The binder, a nanobody, covers a patch where a β-strand runs beside a helix on a Halobacterial output domain-containing protein from Halobacteria.

Target sequence, possibly a single domain: MAPSTPRDSDTSPDLLVDIVETLETHGLPSDSYQLHDAVDVEALERLLVSSAGDVEVRFTVEGIQLVVTQDGVDVLLDEPAGSPDH

Starting nanobody: DVQLVESGGGLVQPGGSLRLSCAASGFTIGNYRSGWFRQAPGKEREFIGAIASNGDVSYYAVSEKGRFTISRDNSKNTLYLQMNSLRPEDTAVYYCAAGPDDDEYPINEGSYDYWGQGTLVTVSS

Co-folded model of the target and the binder:
Amino acid sequence: MAPSTPRDSDTSPDLLVDIVETLETHGLPSDSYQLHDAVDVEALERLLVSSAGDVEVRFTVEGIQLVVTQDGVDVLLDEPAGSPDH
Amino acid sequence: DVQLVESGGGLVQPGGSLRLSCAASGFTIGNYRSGWFRQAPGKEREFIGAIASNGDVSYYAVSEKGRFTISRDNSKNTLYLQMNSLRPEDTAVYYCAAGPDDDEYPINEGSYDYWGQGTLVTVSS
Repeated sequence: MAPSTPRDSDTSPDLLVDIVETLETHGLPSDSYQLHDAVDVEALERLLVSSAGDVEVRFTVEGIQLVVTQDGVDVLLDEPAGSPDH
Repeated sequence: DVQLVESGGGLVQPGGSLRLSCAASGFTIGNYRSGWFRQAPGKEREFIGAIASNGDVSYYAVSEKGRFTISRDNSKNTLYLQMNSLRPEDTAVYYCAAGPDDDEYPINEGSYDYWGQGTLVTVSS
């Protein structure tokens, strides 16, 4: 197993992949929505870097509200997503 | 000309909620990034949050941790700030602001061209 950087194959893969995987985990397959209709991922990446972790960004894809920070991608807990807290 | 007018401030008990309004005139608020800042006595003005011009994306200071929600009603040309779980440290003058939604950073006051005169929120037990 190589601990090489997983981002060397795409031009900004970590955030886009994280968003898509998070939506898929919550039941929204990638072929059921157009991410660029909801958010400009490249602009989001620039903002997160320049804000030094002081800003969170929220947007909604097909009724799932995402929260993105320097630490990653989450779903906003006030949704009835049933987040497991144990 | 261009004007932003905040309203809805007042006295509220800790744990309470308050909704601030910011009515825009002289321009269409939905064509701008717009948001809220606040300034407590003796402190620097700080960013609370903003909503992008297209309305699909919002930005919040991490320190507020989900207590505040920004929304916009384009039919009324009005921006809102919903504040929940208010604490005495939320006592401040709250300002709404609007600016071009280009590559400028939403937390920078210099990114906003138009400012309201502010509305006072006092949270006191």

All structures and outcomes here come from computation, not experiment. Numbering runs sequentially along each chain rather than by an antibody scheme, and residues are the binder's unless marked as the target's.

Initially, S58 in CDR2 and framework residues Y60 and V62 form backbone hydrogen bonds with target R58, E56 and D54, respectively. Y59 rests against target L47 and V57, and P106 in CDR3 also meets target L47. Each variant is compared with its parent, the best design so far.

S58 bonds to the backbone of target R58, while Y105 grazes target R46, L47 and S50. How does binding shift, if at all, with S58D/Y105L?

Prediction: It shifts sharply downward. No reliable bound arrangement emerges, so there are no contacts to show which change is responsible.

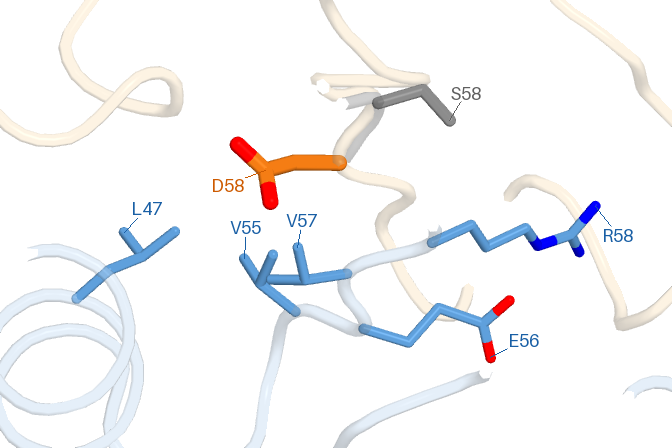
S58D on the parent's pose near target L47 and V55 to R58, with the old side chain gray, the new one orange and target residues blue. Each close-up shows one of several predicted models, with close polar atoms joined by dashes; a bond that most other predictions lack is treated as absent in the text.

P106 sits against target L47, and S58 pairs with target R58. Could S58W/P106W give a tighter hold?

Prediction: No, a far looser one, with no dependable pose. Two bulky rings may not fit where small residues lie close to the target.

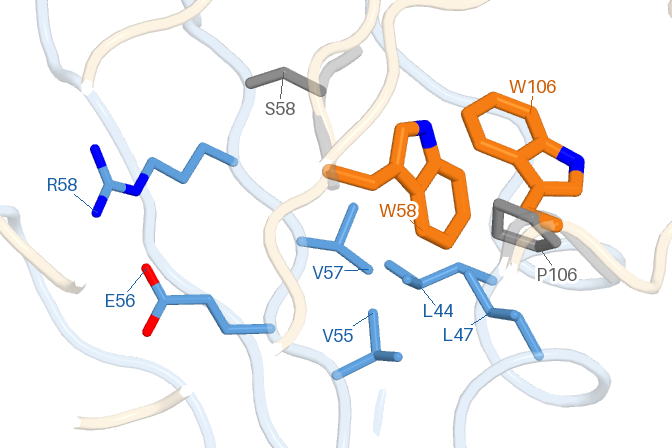
S58W/P106W on the parent's pose, with target L44, L47 and V55 to R58.

V57 brushes target A38, V57, R58 and F59, and Y105 skims target R46, L47 and S50. V57A/Y105V: good idea or bad idea for binding?

Prediction: Bad idea; binding drops. Both smaller residues touch only lightly, and position 105 no longer reaches target R46. Trimming them may remove weak but useful contact.

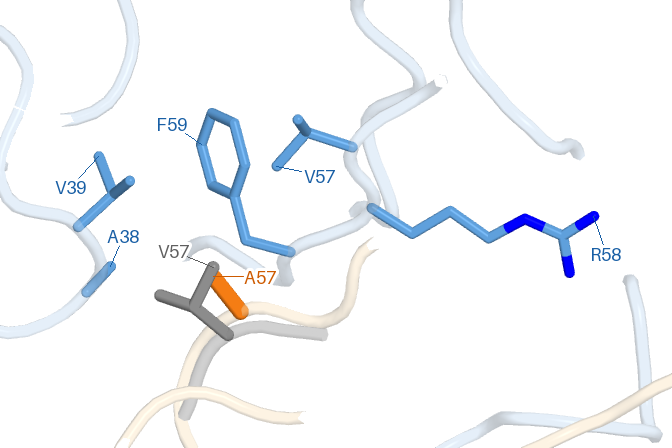
V57A with target A38, V39 and V57 to F59.

Y59 lies against target L47 and V57, while binder V57 grazes the strand. Which way, if any, does V57F/Y59P move binding?

Prediction: Steeply downward, and the binder has no convincing placement. Proline removes the aromatic ring and may distort the pairing backbone, though V57F could also contribute.

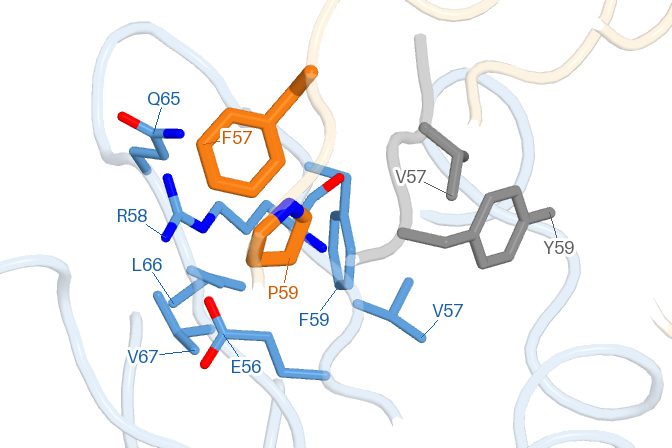
V57F/Y59P on the parent's pose, with target E56 to F59 and Q65 to V67.

D56 lightly touches target R58, F59 and T60, as Y105 does target R46, L47 and S50. Could D56E/Y105W tighten the hold?

Prediction: No, the hold stays similar. E56 keeps the same faint contacts, W105 settles against target S50, and K65 meets target E56. The extra packing brings no evident benefit, and the parent stays.

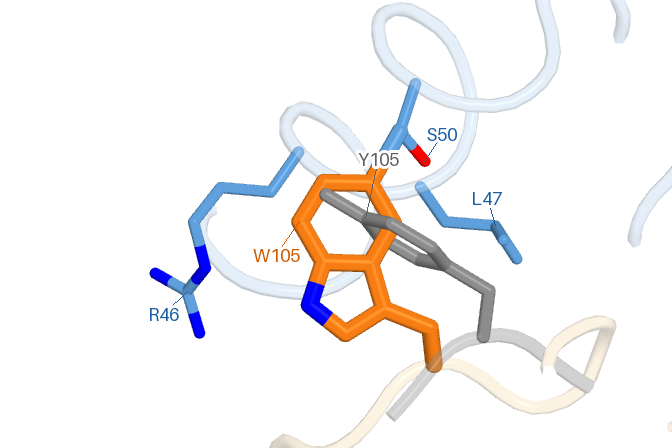
Y105W with target R46, L47 and S50.

E104 has no lasting target contact, and Y105 brushes target R46, L47 and S50. Is E104D/Y105W a good or bad idea?

Prediction: Good idea; affinity rises, and this variant becomes the parent. D104 packs against target A43 and forms a salt bridge with target R46, while W105 only grazes target S50. The shorter acid may position its charge better, although neither change is tested alone.

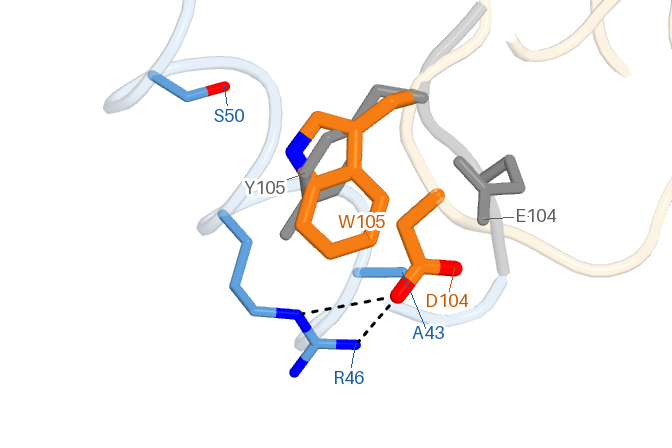
E104D/Y105W with target A43, R46 and S50, the earlier binder overlaid on the new pose.

S58 pairs with target R58, and Y59 covers target L47 and V57. How does binding respond to S58R/Y59F?

Prediction: It shifts downward, though the backbone bond and ring packing both survive. Repulsion between the new arginine and target R58, or loss of the tyrosine hydroxyl, could be the cost.

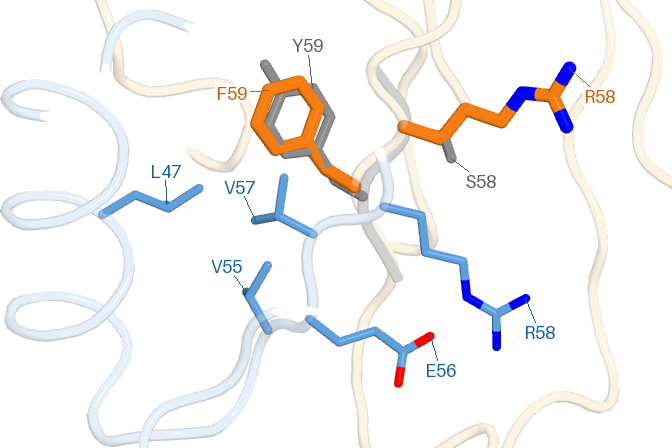
S58R/Y59F with target L47 and V55 to R58.

N54 makes no steady contact, and W105 just reaches target S50. Could N54G/W105F strengthen the grip?

Prediction: No, it stays similar. G54 remains unengaged and F105 rests more fully on target S50, apparently to little effect. Neither change is kept.

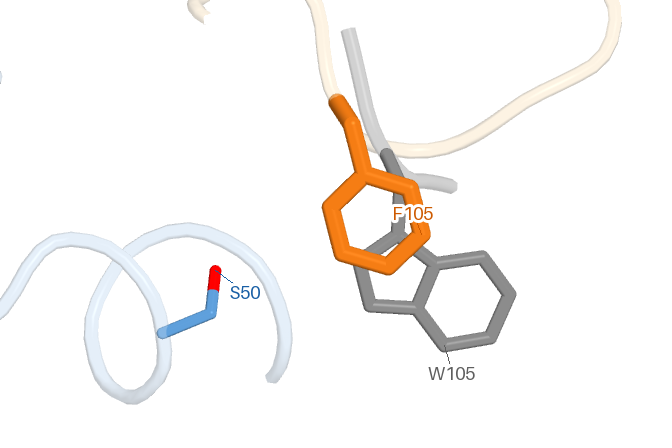
W105F beside target S50.

S58 bonds to target R58, while D104 meets target A43 and bridges to target R46. S58G/D104R: good or bad for binding?

Prediction: Bad; binding drops. G58 keeps the backbone bond, but R104 loses both helix contacts. A positive charge probably suits target R46 poorly, and glycine may loosen the pairing strand.

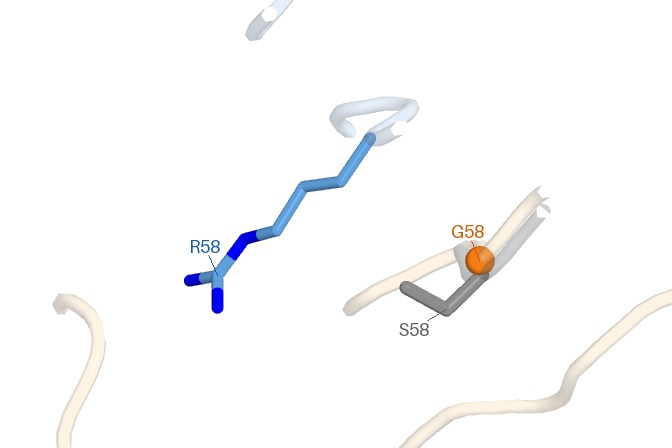
S58G beside target R58.

D56 skims target R58 to T60, and D104 holds the salt bridge to target R46. Does binding shift with D56I/D104V?

Prediction: Not appreciably, so the parent stays. The bridge disappears, but V104 packs against target A43 and R46, and I56 against target A38 and T60. N54 also gains a hydrogen bond to the backbone of target A38, and V57 meets target V39. These additions may offset the lost charge pair.

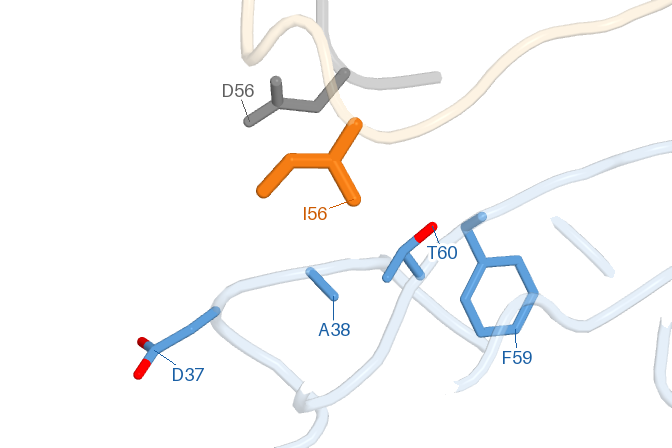
D56I with target D37, A38, F59 and T60.

V57 only brushes target A38 and the strand, where S58 pairs with target R58. Could V57W/S58E make the hold firmer?

Prediction: No, much looser. Yet W57 nestles against target V39, L44, V57 and F59, and E58 retains the backbone bond. The contacts do not explain the loss.

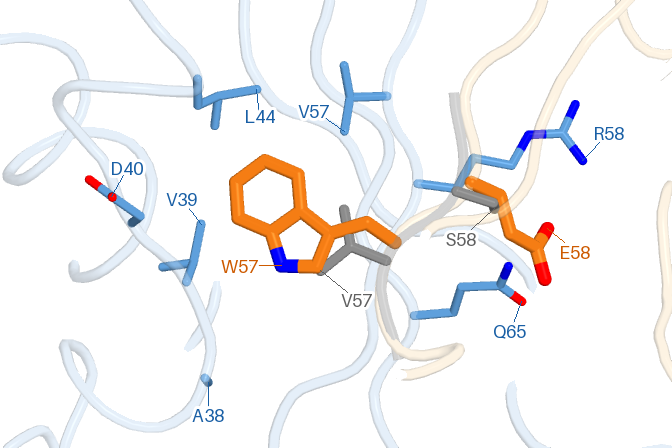
V57W/S58E with target residues including V39, L44, V57 and R58.

D56 grazes target R58 to T60, and D103 has no stable partner on the target. D56G/D103P: good idea or bad?

Prediction: Good idea; affinity rises, and both changes join the parent. G56 still touches lightly, while P103 takes over from D104 against target A43. Proline may steady CDR3, and shedding two negative charges may suit this acidic target, but the contributions cannot be separated.

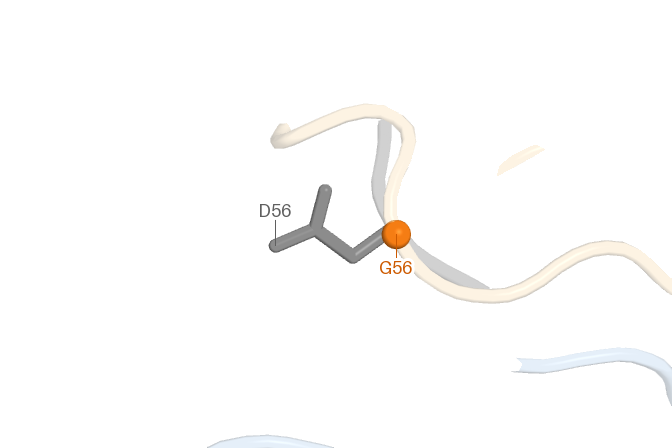
D56G, with no target residue near enough to be drawn.

G56 skims target R58 to T60, and S58 bonds to target R58. Where does G56P/S58M take binding?

Prediction: Downward. P56 brushes only target R58, and M58 keeps the backbone bond. Proline may restrict the CDR2 turn, or the long methionine may fit poorly.

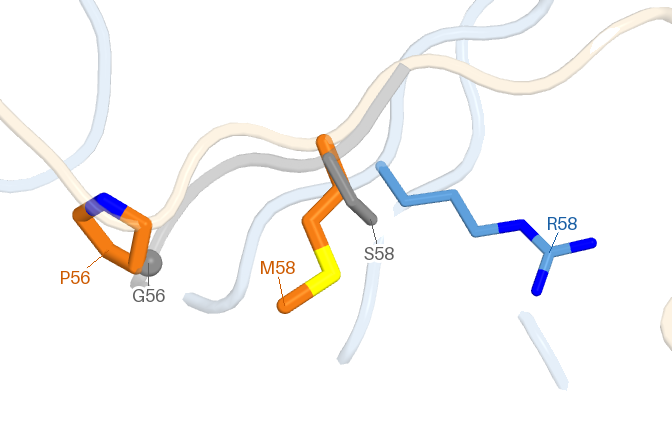
G56P/S58M beside target R58.

P103 rests on target A43, and P106 on target L47. Could P103L/P106M grip the target more tightly?

Prediction: No, the grip loosens. Both replacements keep the same partners, and V57 gains packing against target F59. The prolines may therefore matter for loop shape as well as contact.

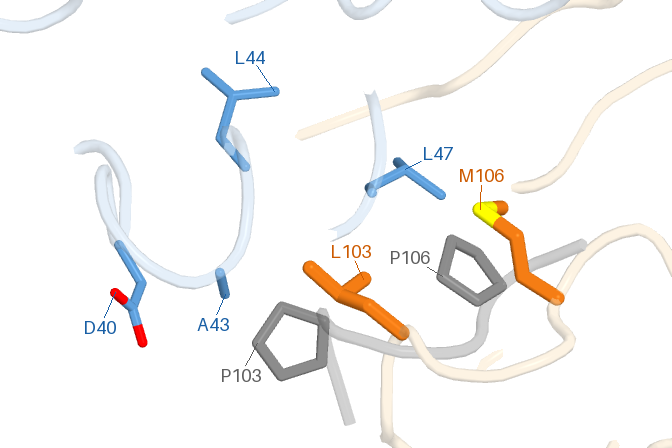
P103L/P106M with target D40, A43, L44 and L47.

S58 pairs with target R58, while G99 in CDR3 makes no steady target contact. Is S58T/G99R a good or bad idea?

Prediction: Bad idea; binding falls sharply. T58 keeps the backbone bond and R99 finds no partner, but P103, D104 and P106 lose their contacts with target A43, R46 and L47. A large residue replacing glycine may reshape CDR3 and pull it off the helix.

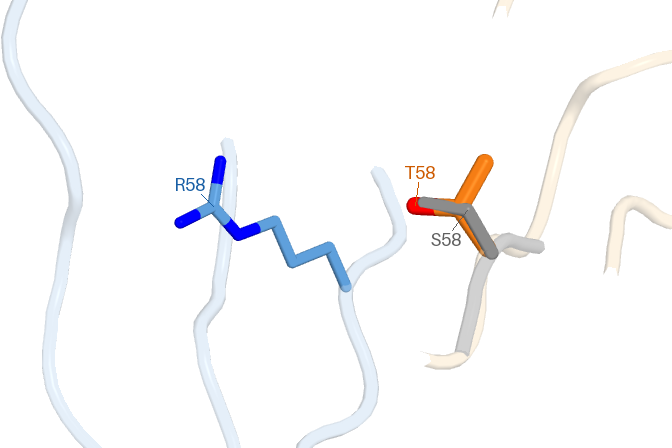
S58T beside target R58.

P100 has no lasting target contact, and S58 has its backbone bond to target R58. How does binding shift, if at all, with S58T/P100Y?

Prediction: It shifts upward, and both changes are kept. T58 preserves the bond and Y100 makes no steady contact, so the contacts leave the gain unexplained. Threonine's preference for strands may help. Its acceptance here also suggests that G99R drives the previous loss.

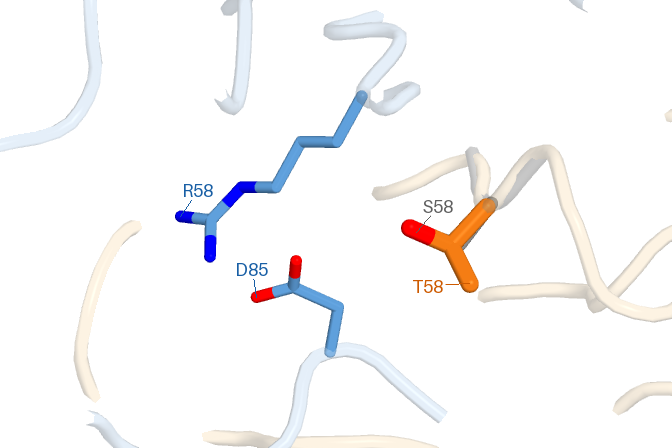
S58T with target R58 and D85.

The best design overall carries D56G/S58T/P100Y/D103P/E104D/Y105W. It has a confidently modelled interface and is predicted to bind far better than the starting nanobody.

Final sequence: DVQLVESGGGLVQPGGSLRLSCAASGFTIGNYRSGWFRQAPGKEREFIGAIASNGGVTYYAVSEKGRFTISRDNSKNTLYLQMNSLRPEDTAVYYCAAGYDDPDWPINEGSYDYWGQGTLVTVSS

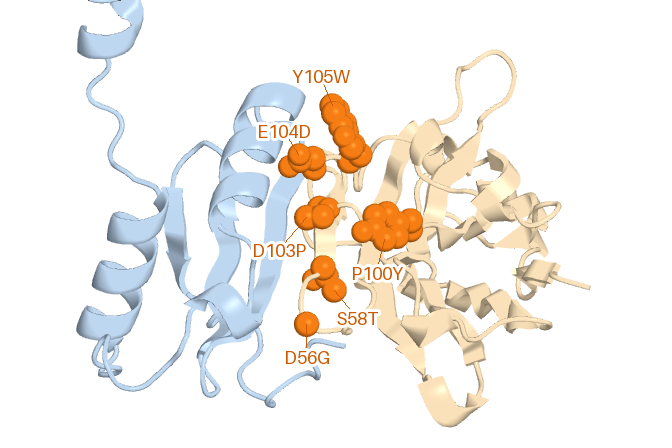
The whole final complex, with the target pale blue, the binder pale orange and the changed side chains as orange spheres.

The predictions favor a binder that holds both strand and helix. Along the strand, positions 58, 60 and 62 supply backbone hydrogen bonds to target R58, E56 and D54. Small, polar serine or threonine suits 58, while aromatic Y60 lies against target R58 and nonpolar V62 against target D54 to E56. Tyrosine at 59 spans target L47 and V57.

On the helix, the predictions favor prolines at 103 and 106 against target A43 and L47, with nonpolar I107 against target S51 and V55. Aspartate at 104 complements target R46, although valine there performs similarly when paired with D56I. The best design also has glycine at 56 and aromatic residues at 100 and 105, whose individual value is unresolved.

They argue against arginine at 99 or 104, proline at 56 or 59, large rings at 57, and charged or bulky residues at 58, though each warning rests on paired changes. Extra packing alone does not ensure tighter predicted binding.